The target is a bacterial protein containing a nitroreductase domain. The site on it combines several helices, a long loop and a short stretch of strand, and the binder was a 123-residue nanobody.

Target sequence: MDIDDIIKSRRSIRAFLEKDVSPVIVKECLDAAIWAPSATNQQPWEFIIVGGNELKNISEIVTNNFPSRMQEGDSFPEIPEENQKRQEEIFTAVAEAAQKDGMDGAAVFQNSLCFFSAPAAVFFVSYSGCDTQCLLSIGAAVENFLLSAHSKGLGTCWLGIPLVCADDIANYLNLPKTKQLIAAVAVGYPDKSKEINNFKRPRTPAEELSKWIGFRKE

Starting nanobody: QLQLQESGPGLVKPSETLSLTCTVSGGSIDAFGFLWGWIRQPPGKGLEWIGHIFVTENTNYNPSLENRVTISVDTSKNQFSLKLSSVTAADTAVYYCARRTIRILKRSSTLVRGQGTLVTVSS

Here is the predicted structure of the unmutated complex.
Amino acid sequence: MDIDDIIKSRRSIRAFLEKDVSPVIVKECLDAAIWAPSATNQQPWEFIIVGGNELKNISEIVTNNFPSRMQEGDSFPEIPEENQKRQEEIFTAVAEAAQKDGMDGAAVFQNSLCFFSAPAAVFFVSYSGCDTQCLLSIGAAVENFLLSAHSKGLGTCWLGIPLVCADDIANYLNLPKTKQLIAAVAVGYPDKSKEINNFKRPRTPAEELSKWIGFRKE
Amino acid sequence: QLQLQESGPGLVKPSETLSLTCTVSGGSIDAFGFLWGWIRQPPGKGLEWIGHIFVTENTNYNPSLENRVTISVDTSKNQFSLKLSSVTAADTAVYYCARRTIRILKRSSTLVRGQGTLVTVSS
């Protein structure tokens, strides 16, 4: 499978088989992740890999603390209408796929709190005060991890919602205050029988998102 | 296309309850990952969040209003509502219903809102 096929076929996996994931294959994916470029080559990433009962404990912590950790700010930024339409398109597609699997929105949300019952998760960690350039560097490492995992038959999901409880997770992991969680990735073998893993993902064509300057148009 | 439409009385007497409904079309209130809530803008002032409700029916209210606010959801009608009790002239504002993303790692949450409806509290 060439690199373009791997990139274009990678999907967020939200249902996993009970099959365990070997530390060896996860380490191979981490070996790929570190080849991401980073601002000034600072390599601002660290990895904490969690599985088994430790991940179940984290999932319970997240589930129990989520209601009290939601926060609202007085900032009211509105995203452009085009981006709102793309959001609605994907959330509608996820909801329709979930319904075919017998799940409503509350069930999908509850499953996200427990990493979709994946056998393992990788937490991407950086130093406190990680700025925009550092965050971009972490994102590049995450994407490399996702692509490497996919090329090896693993499924992944880059999760945001459990990180509402990032401080609780960090405390459980004994993370020093000089570090912070930046990303969480569920990893396991995909349950290919579930519609939530198989629905068509919408993508706005690159042509509609591109402006070419200094090229002759043919 | 997702649309949010406020409805309810534009005039409320002091000490009574302000009651508004938001009708959601072009999207489902049962979609995960969003908060459904209310913000307001008093005349000549900035926006103030009132509160929100999540798909699991968990609520989070502005502490300055929490004793007077109830937000509820009716998924069968694709609607959510605001009740603000014991109103005074200070509650006169343009009220907006809104959908917000969940704020993660203290990064910005973003919103989609309705056109707003003016509610005047007056004798």

All structures and outcomes here were computed, so "better" and "poorer" describe the quality of a predicted interface that no experiment has checked. Numbering runs sequentially along each chain and follows no antibody scheme.

In the starting model, CDR1 lay against a hydrophobic patch around the target's Phe91 and Phe109. CDR2, CDR3 and several framework residues gathered around the target loop from Met70 to Ile79, while CDR3 also reached the target's Leu163. This design was the current lead to begin with.

The first candidate, Arg103Lys/Leu105Val in CDR3, was a far poorer predicted binder. Arg103 had only grazed the target around Glu72, whereas Leu105 had rested against the target's Leu163 and Ile182. Valine may be too short to reach that hydrophobic surface, but the candidate could not be placed reliably on the target, so the cause stayed uncertain.

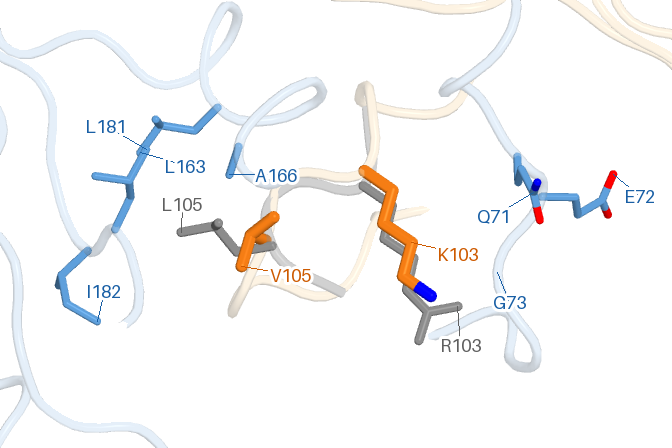
Arg103Lys and Leu105Val near the target's Glu72, Leu163 and Ile182, with old side chains in gray, new ones in orange and target residues in blue. Throughout, dashed lines are the polar contacts of just the one model drawn; a bond that most other predictions lack is treated as absent in the text.

Phe32Arg/Phe34Pro, in CDR1, also gave a much poorer predicted binder. Phe32 had nestled among the target's Phe91, Val94, Gly105, Val108, Phe109 and Ile161, and binder Phe34 had leaned on that same Phe91. No dependable complex emerged. A charge in a greasy patch and a proline constraining the backbone are both plausible culprits.

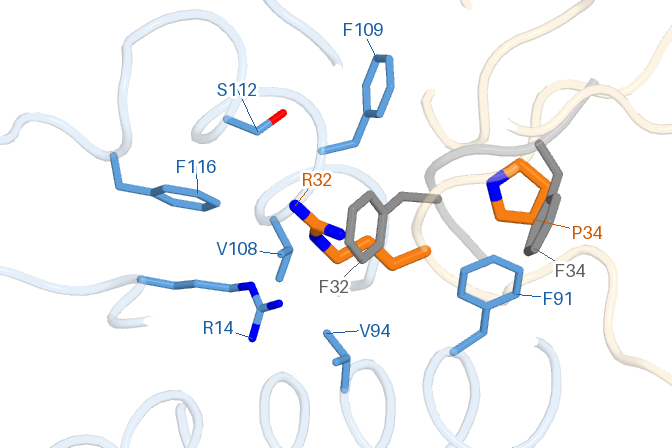
Phe32Arg and Phe34Pro with the target's Phe91, Val94, Val108 and Phe109.

With Phe32Trp/Gly33Tyr, the nanobody became a better predicted binder, and this candidate became the current lead. Trp32 kept the target's Val94, Gly105, Val108 and Phe109, while Tyr33 covered its Phe91 and Ile161 from a position where glycine had offered almost nothing. A contact between binder Gln1 and target Lys85 was lost. Together the aromatic side chains probably filled the patch more completely, though neither was tested alone.

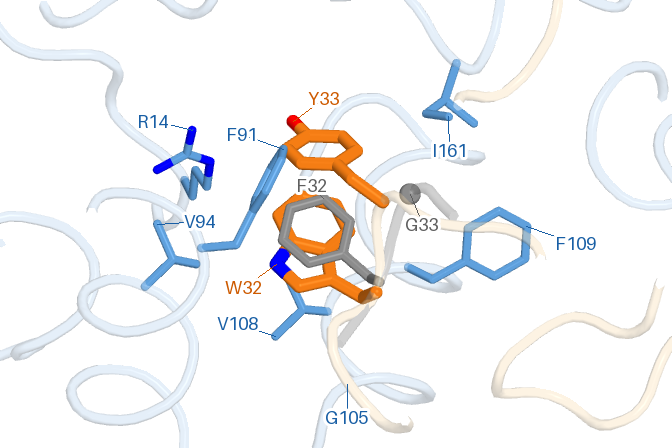
Phe32Trp and Gly33Tyr beside the target's Phe91, Val94, Phe109 and Ile161.

Phe34Met/Ser108Arg produced a far poorer predicted binder than the new lead. Phe34 in CDR1 had touched the target's Gln87 and Phe91, and Ser108 in CDR3 had sat against its Pro77. Losing a flat ring or crowding the loop with arginine could each have hurt, but there was no trustworthy arrangement to inspect.

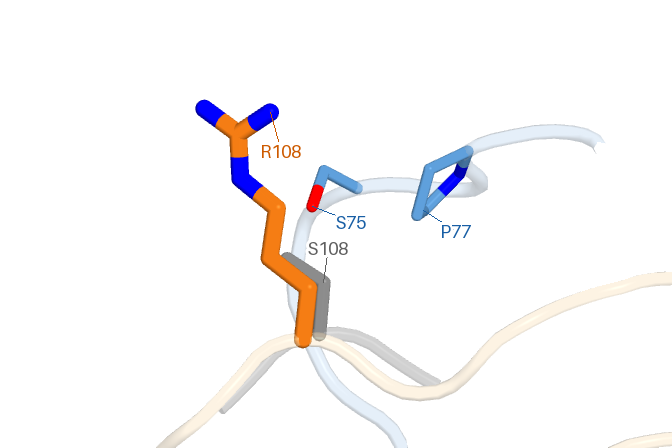
Ser108Arg next to the target's Ser75 and Pro77.

Ser28Asp/Val55Ile left predicted binding about where it was, and the current lead stayed. Ser28 in CDR1 had merely brushed the target's Glu88, as had Val55 in CDR2 its Ala106, and neither replacement held a lasting contact. Elsewhere, binder Asn60 picked up the target's Pro67 and Met70, while binder Gln1 lost a hydrogen bond to target Glu81.

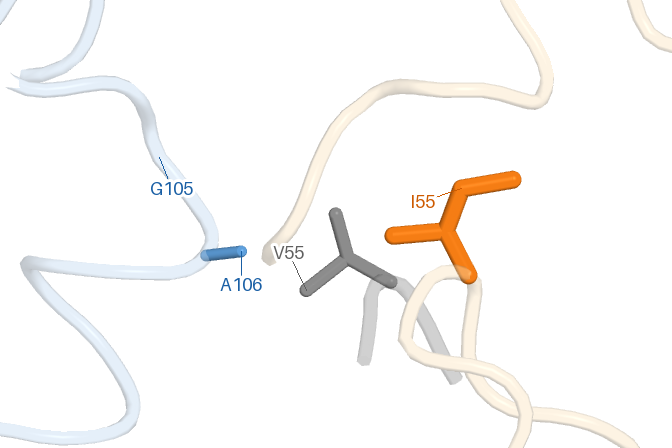
Val55Ile with the target's Gly105 and Ala106.

Ala31Leu/Ser108Pro made a better predicted binder and was carried forward. In CDR1, Leu31 reached the target's Phe91, where alanine had had no stable partner. In CDR3, Pro108 retained the contact with target Pro77 and added target Ser75. Proline's compact ring may fit this loop and stiffen CDR3, but the extra hydrophobic contact from leucine could equally explain the gain.

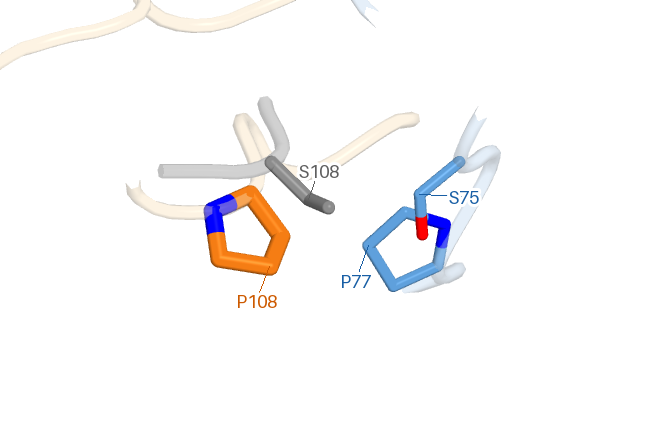
Ser108Pro alongside the target's Ser75 and Pro77.

The CDR2 pair Val55Asn/Asn58Ile yielded a better predicted binder again and took over as the current lead. Asn55 made no persistent contact. Ile58, however, lay against the target's Pro67 and Met70, nonpolar partners that suit it, where asparagine had only skimmed the proline.

The neighbours shifted too. Binder Trp49, Phe54 and Asn60 gained packing against the target's Gln71, Phe66 and Met70, respectively, while binder His52 and Asn60 gave up hydrogen bonds and binder Thr56 left target Phe109. Improved packing seems to have outweighed those losses.

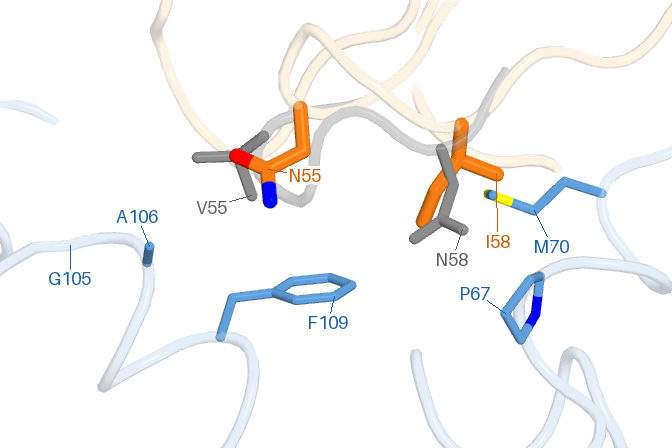
Val55Asn and Asn58Ile with the target's Pro67, Met70, Gly105 and Ala106.

Phe54Leu/Leu111Val was a poorer predicted binder. In CDR2, Leu54 still met the target's Phe66, Met70 and Phe109. In CDR3, Val111 kept its backbone hydrogen bonds and its contact with target Phe76, but both it and binder Arg113 stopped packing against target Glu78. The smaller side chains may have filled the interface less snugly.

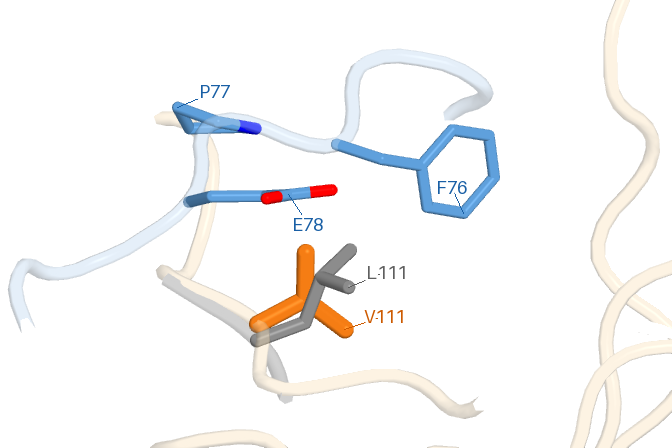
Leu111Val beside the target's Phe76, Pro77 and Glu78.

Asp30Ser/Leu111Val came out as a comparable predicted binder to the current lead and was not kept. Position 30 in CDR1 had no regular partner either way, and this time Val111 preserved leucine's contacts, including the backbone hydrogen bonds to the target's Pro77 and Ile79. Because valine was tolerated here, Phe54Leu is the likelier cause of the previous decline, perhaps because an aromatic ring sits better among the target's phenylalanines.

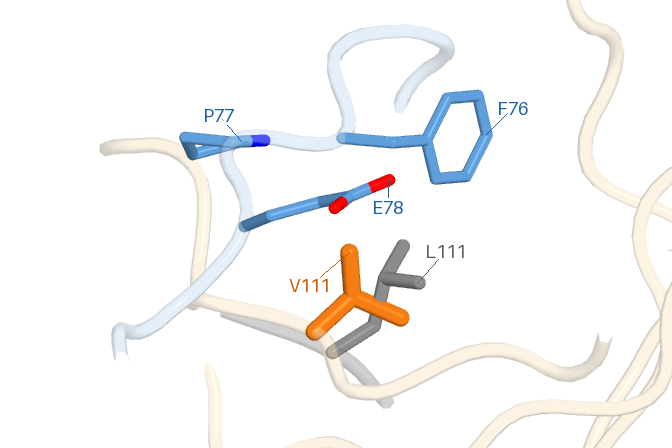
Leu111Val and the target loop residues Phe76, Pro77 and Glu78.

Tyr61Ile/Ile104Leu likewise made little difference to predicted binding, so the lead was unchanged. Tyr61 in CDR2 had hardly reached the target's Gln71, and isoleucine found no firm contact. In CDR3, Leu104 held the target's Gly160 and Leu163 and added its Val164. Binder Arg99, Ile102 and Arg107 also gained interactions, a reminder that extra contacts need not improve a prediction.

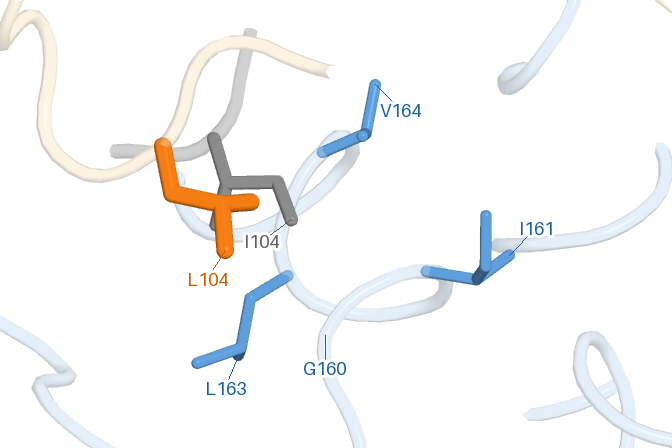
Ile104Leu among the target's Gly160, Ile161, Leu163 and Val164.

Trp32Met/Tyr33Thr resulted in a poorer predicted binder. Met32 touched only the target's Gly105 and Ala106, giving up its Val94, Val108 and Phe109, while Thr33 still reached target Phe91. This suggests that the patch favors broad rings over a slim hydrophobic chain, although the two changes cannot be separated.

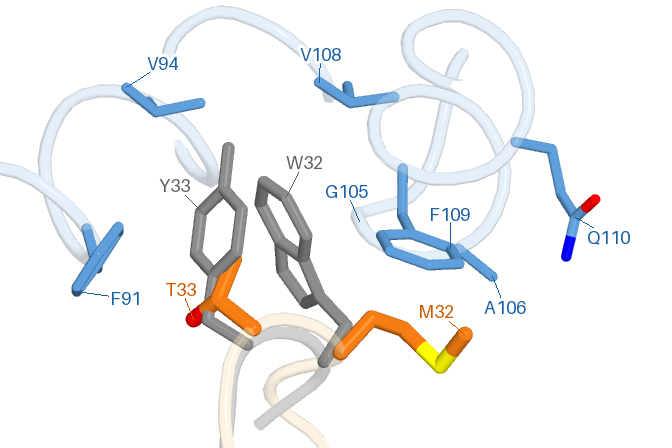
Trp32Met and Tyr33Thr with the target's Phe91, Val94, Gly105, Ala106, Val108 and Phe109.

Tyr33Glu/Arg99Leu turned the current lead into a much poorer predicted binder, with no credible placement on the target. Tyr33 had rested on the target's Phe91, and Arg99 in CDR3 had formed a salt bridge with its Glu88. The pair put an acid by a hydrophobic surface and took away a complementary positive charge, and either may have been costly.

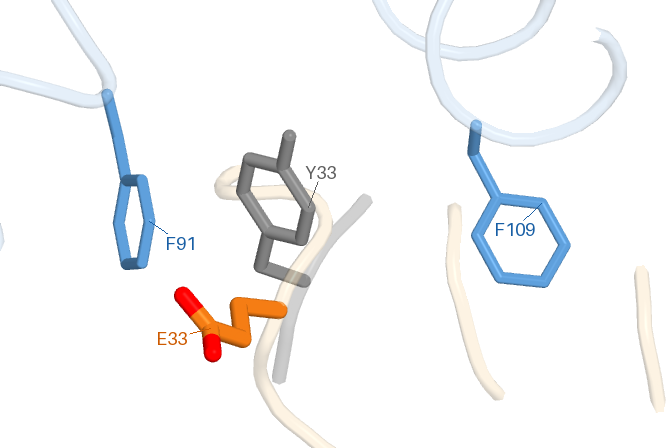
Tyr33Glu near the target's Phe91 and Phe109.

Lys106Arg/Ser109Ile, both in CDR3, was also a far poorer predicted binder. Arg106 maintained the salt bridge to target Asp167, but Ile109 lost serine's hydrogen bond to target Glu72 and made only glancing contact with the loop. Binder His52 and Arg100 lost hydrogen bonds to the loop's backbone as well. A disturbed polar network seems the likeliest explanation.

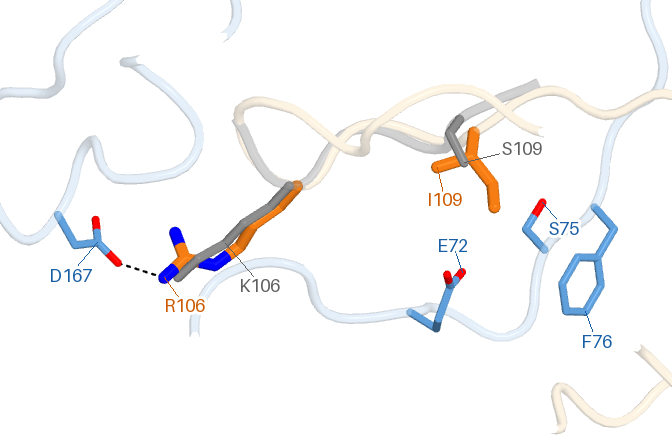
Lys106Arg and Ser109Ile with the target's Glu72, Ser75, Phe76 and Asp167.

His52Thr/Arg103Asn gave a much poorer predicted binder. In CDR2, Thr52 exchanged histidine's hydrogen bond to the target's Met70 backbone for one to its Glu72. In CDR3, Asn103 bonded to the target's Gln71 backbone, where arginine had lain along its Glu72. Losing a positive charge near that acid may have mattered, but these exchanges do not readily explain so large a drop.

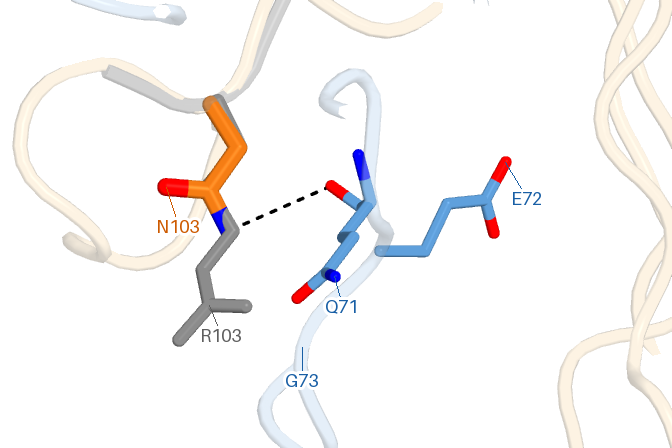
Arg103Asn beside the target's Gln71, Glu72 and Gly73.

After Trp32Ser/Ser109His, the design was a far poorer predicted binder. Ser32 hydrogen-bonded to the backbone of target Gly105 but supplied none of tryptophan's hydrophobic packing. His109 pressed against target Glu72 without serine's hydrogen bond, and binder Arg103 lost its contact with that glutamate. Both the patch and the loop probably suffered.

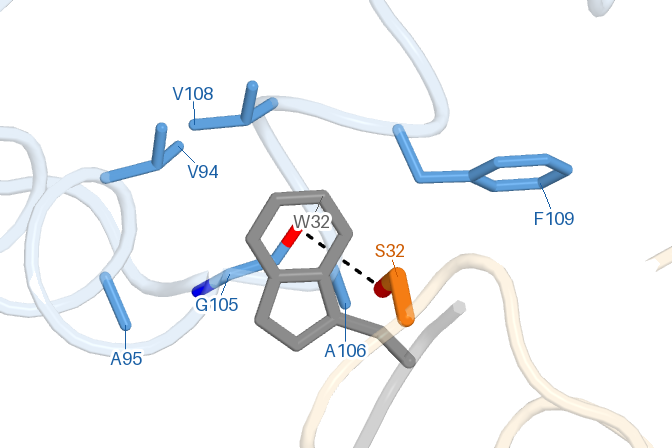
Trp32Ser with the target's Val94, Gly105, Val108 and Phe109.

The CDR3 pair Thr101Leu/Lys106His made a poorer predicted binder. Position 101 stayed at the fringe of contact near target Gln87, while His106 replaced the salt bridge to target Asp167 with a hydrogen bond. Histidine is mostly uncharged at neutral pH, so weaker attraction is a reasonable guess, though binder Trp32 also lost touch with target Val108.

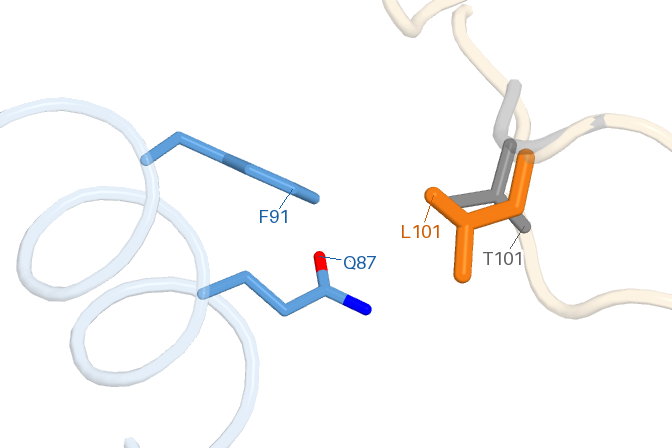
Thr101Leu near the target's Gln87 and Phe91.

The best design overall therefore carried Ala31Leu/Phe32Trp/Gly33Tyr/Val55Asn/Asn58Ile/Ser108Pro. It was a far better predicted binder than the start, although its interface was modelled with only moderate confidence.

Final sequence: QLQLQESGPGLVKPSETLSLTCTVSGGSIDLWYFLWGWIRQPPGKGLEWIGHIFNTEITNYNPSLENRVTISVDTSKNQFSLKLSSVTAADTAVYYCARRTIRILKRPSTLVRGQGTLVTVSS

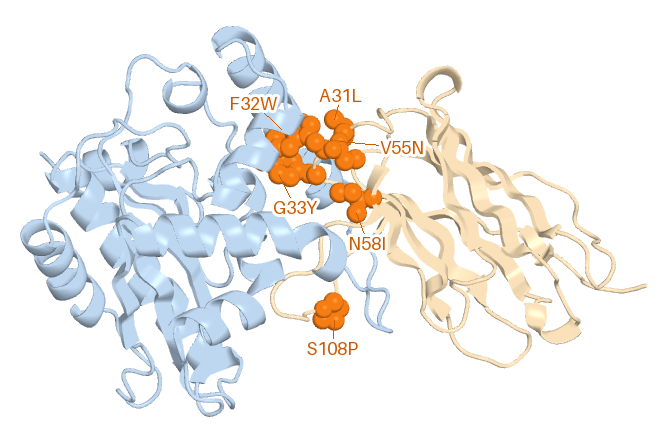
The whole final complex, with the target in pale blue, the binder in pale orange and side chains that differ from the start as orange spheres.

For this target, the predictions favored aromatic side chains at binder positions 32 to 34, covering the patch formed by the target's Phe91, Val94, Val108 and Phe109. They also favored designs with Phe54 and Ile58 against the target's Phe66, Pro67 and Met70, and aliphatic residues at 104 and 105 by its Leu163. Leu31 and Pro108 helped as a pair, though only the proline kept a clear contact in the final model.

Around the target's acids, the preferred designs offered charged or polar partners: Arg99 for Glu88, Arg100 and Ser109 for Glu72, Lys106 for Asp167 and Arg113 for Glu78. Binder His52 and Arg103 also flanked target Glu72. Framework Ile39, Leu47 and Trp49, which were never varied, covered target Phe76, and binder position 111 bonded to the loop through its backbone with either leucine or valine.

Binder positions 28, 30, 55 and 61 appeared tolerant. Since every change came in a pair, the cautions are inferences, but the predictions argued against small or charged residues at the CDR1 aromatic positions, against trimming Phe54 or Leu105, and against removing the polar partners of the target's Glu72, Glu88 and Asp167.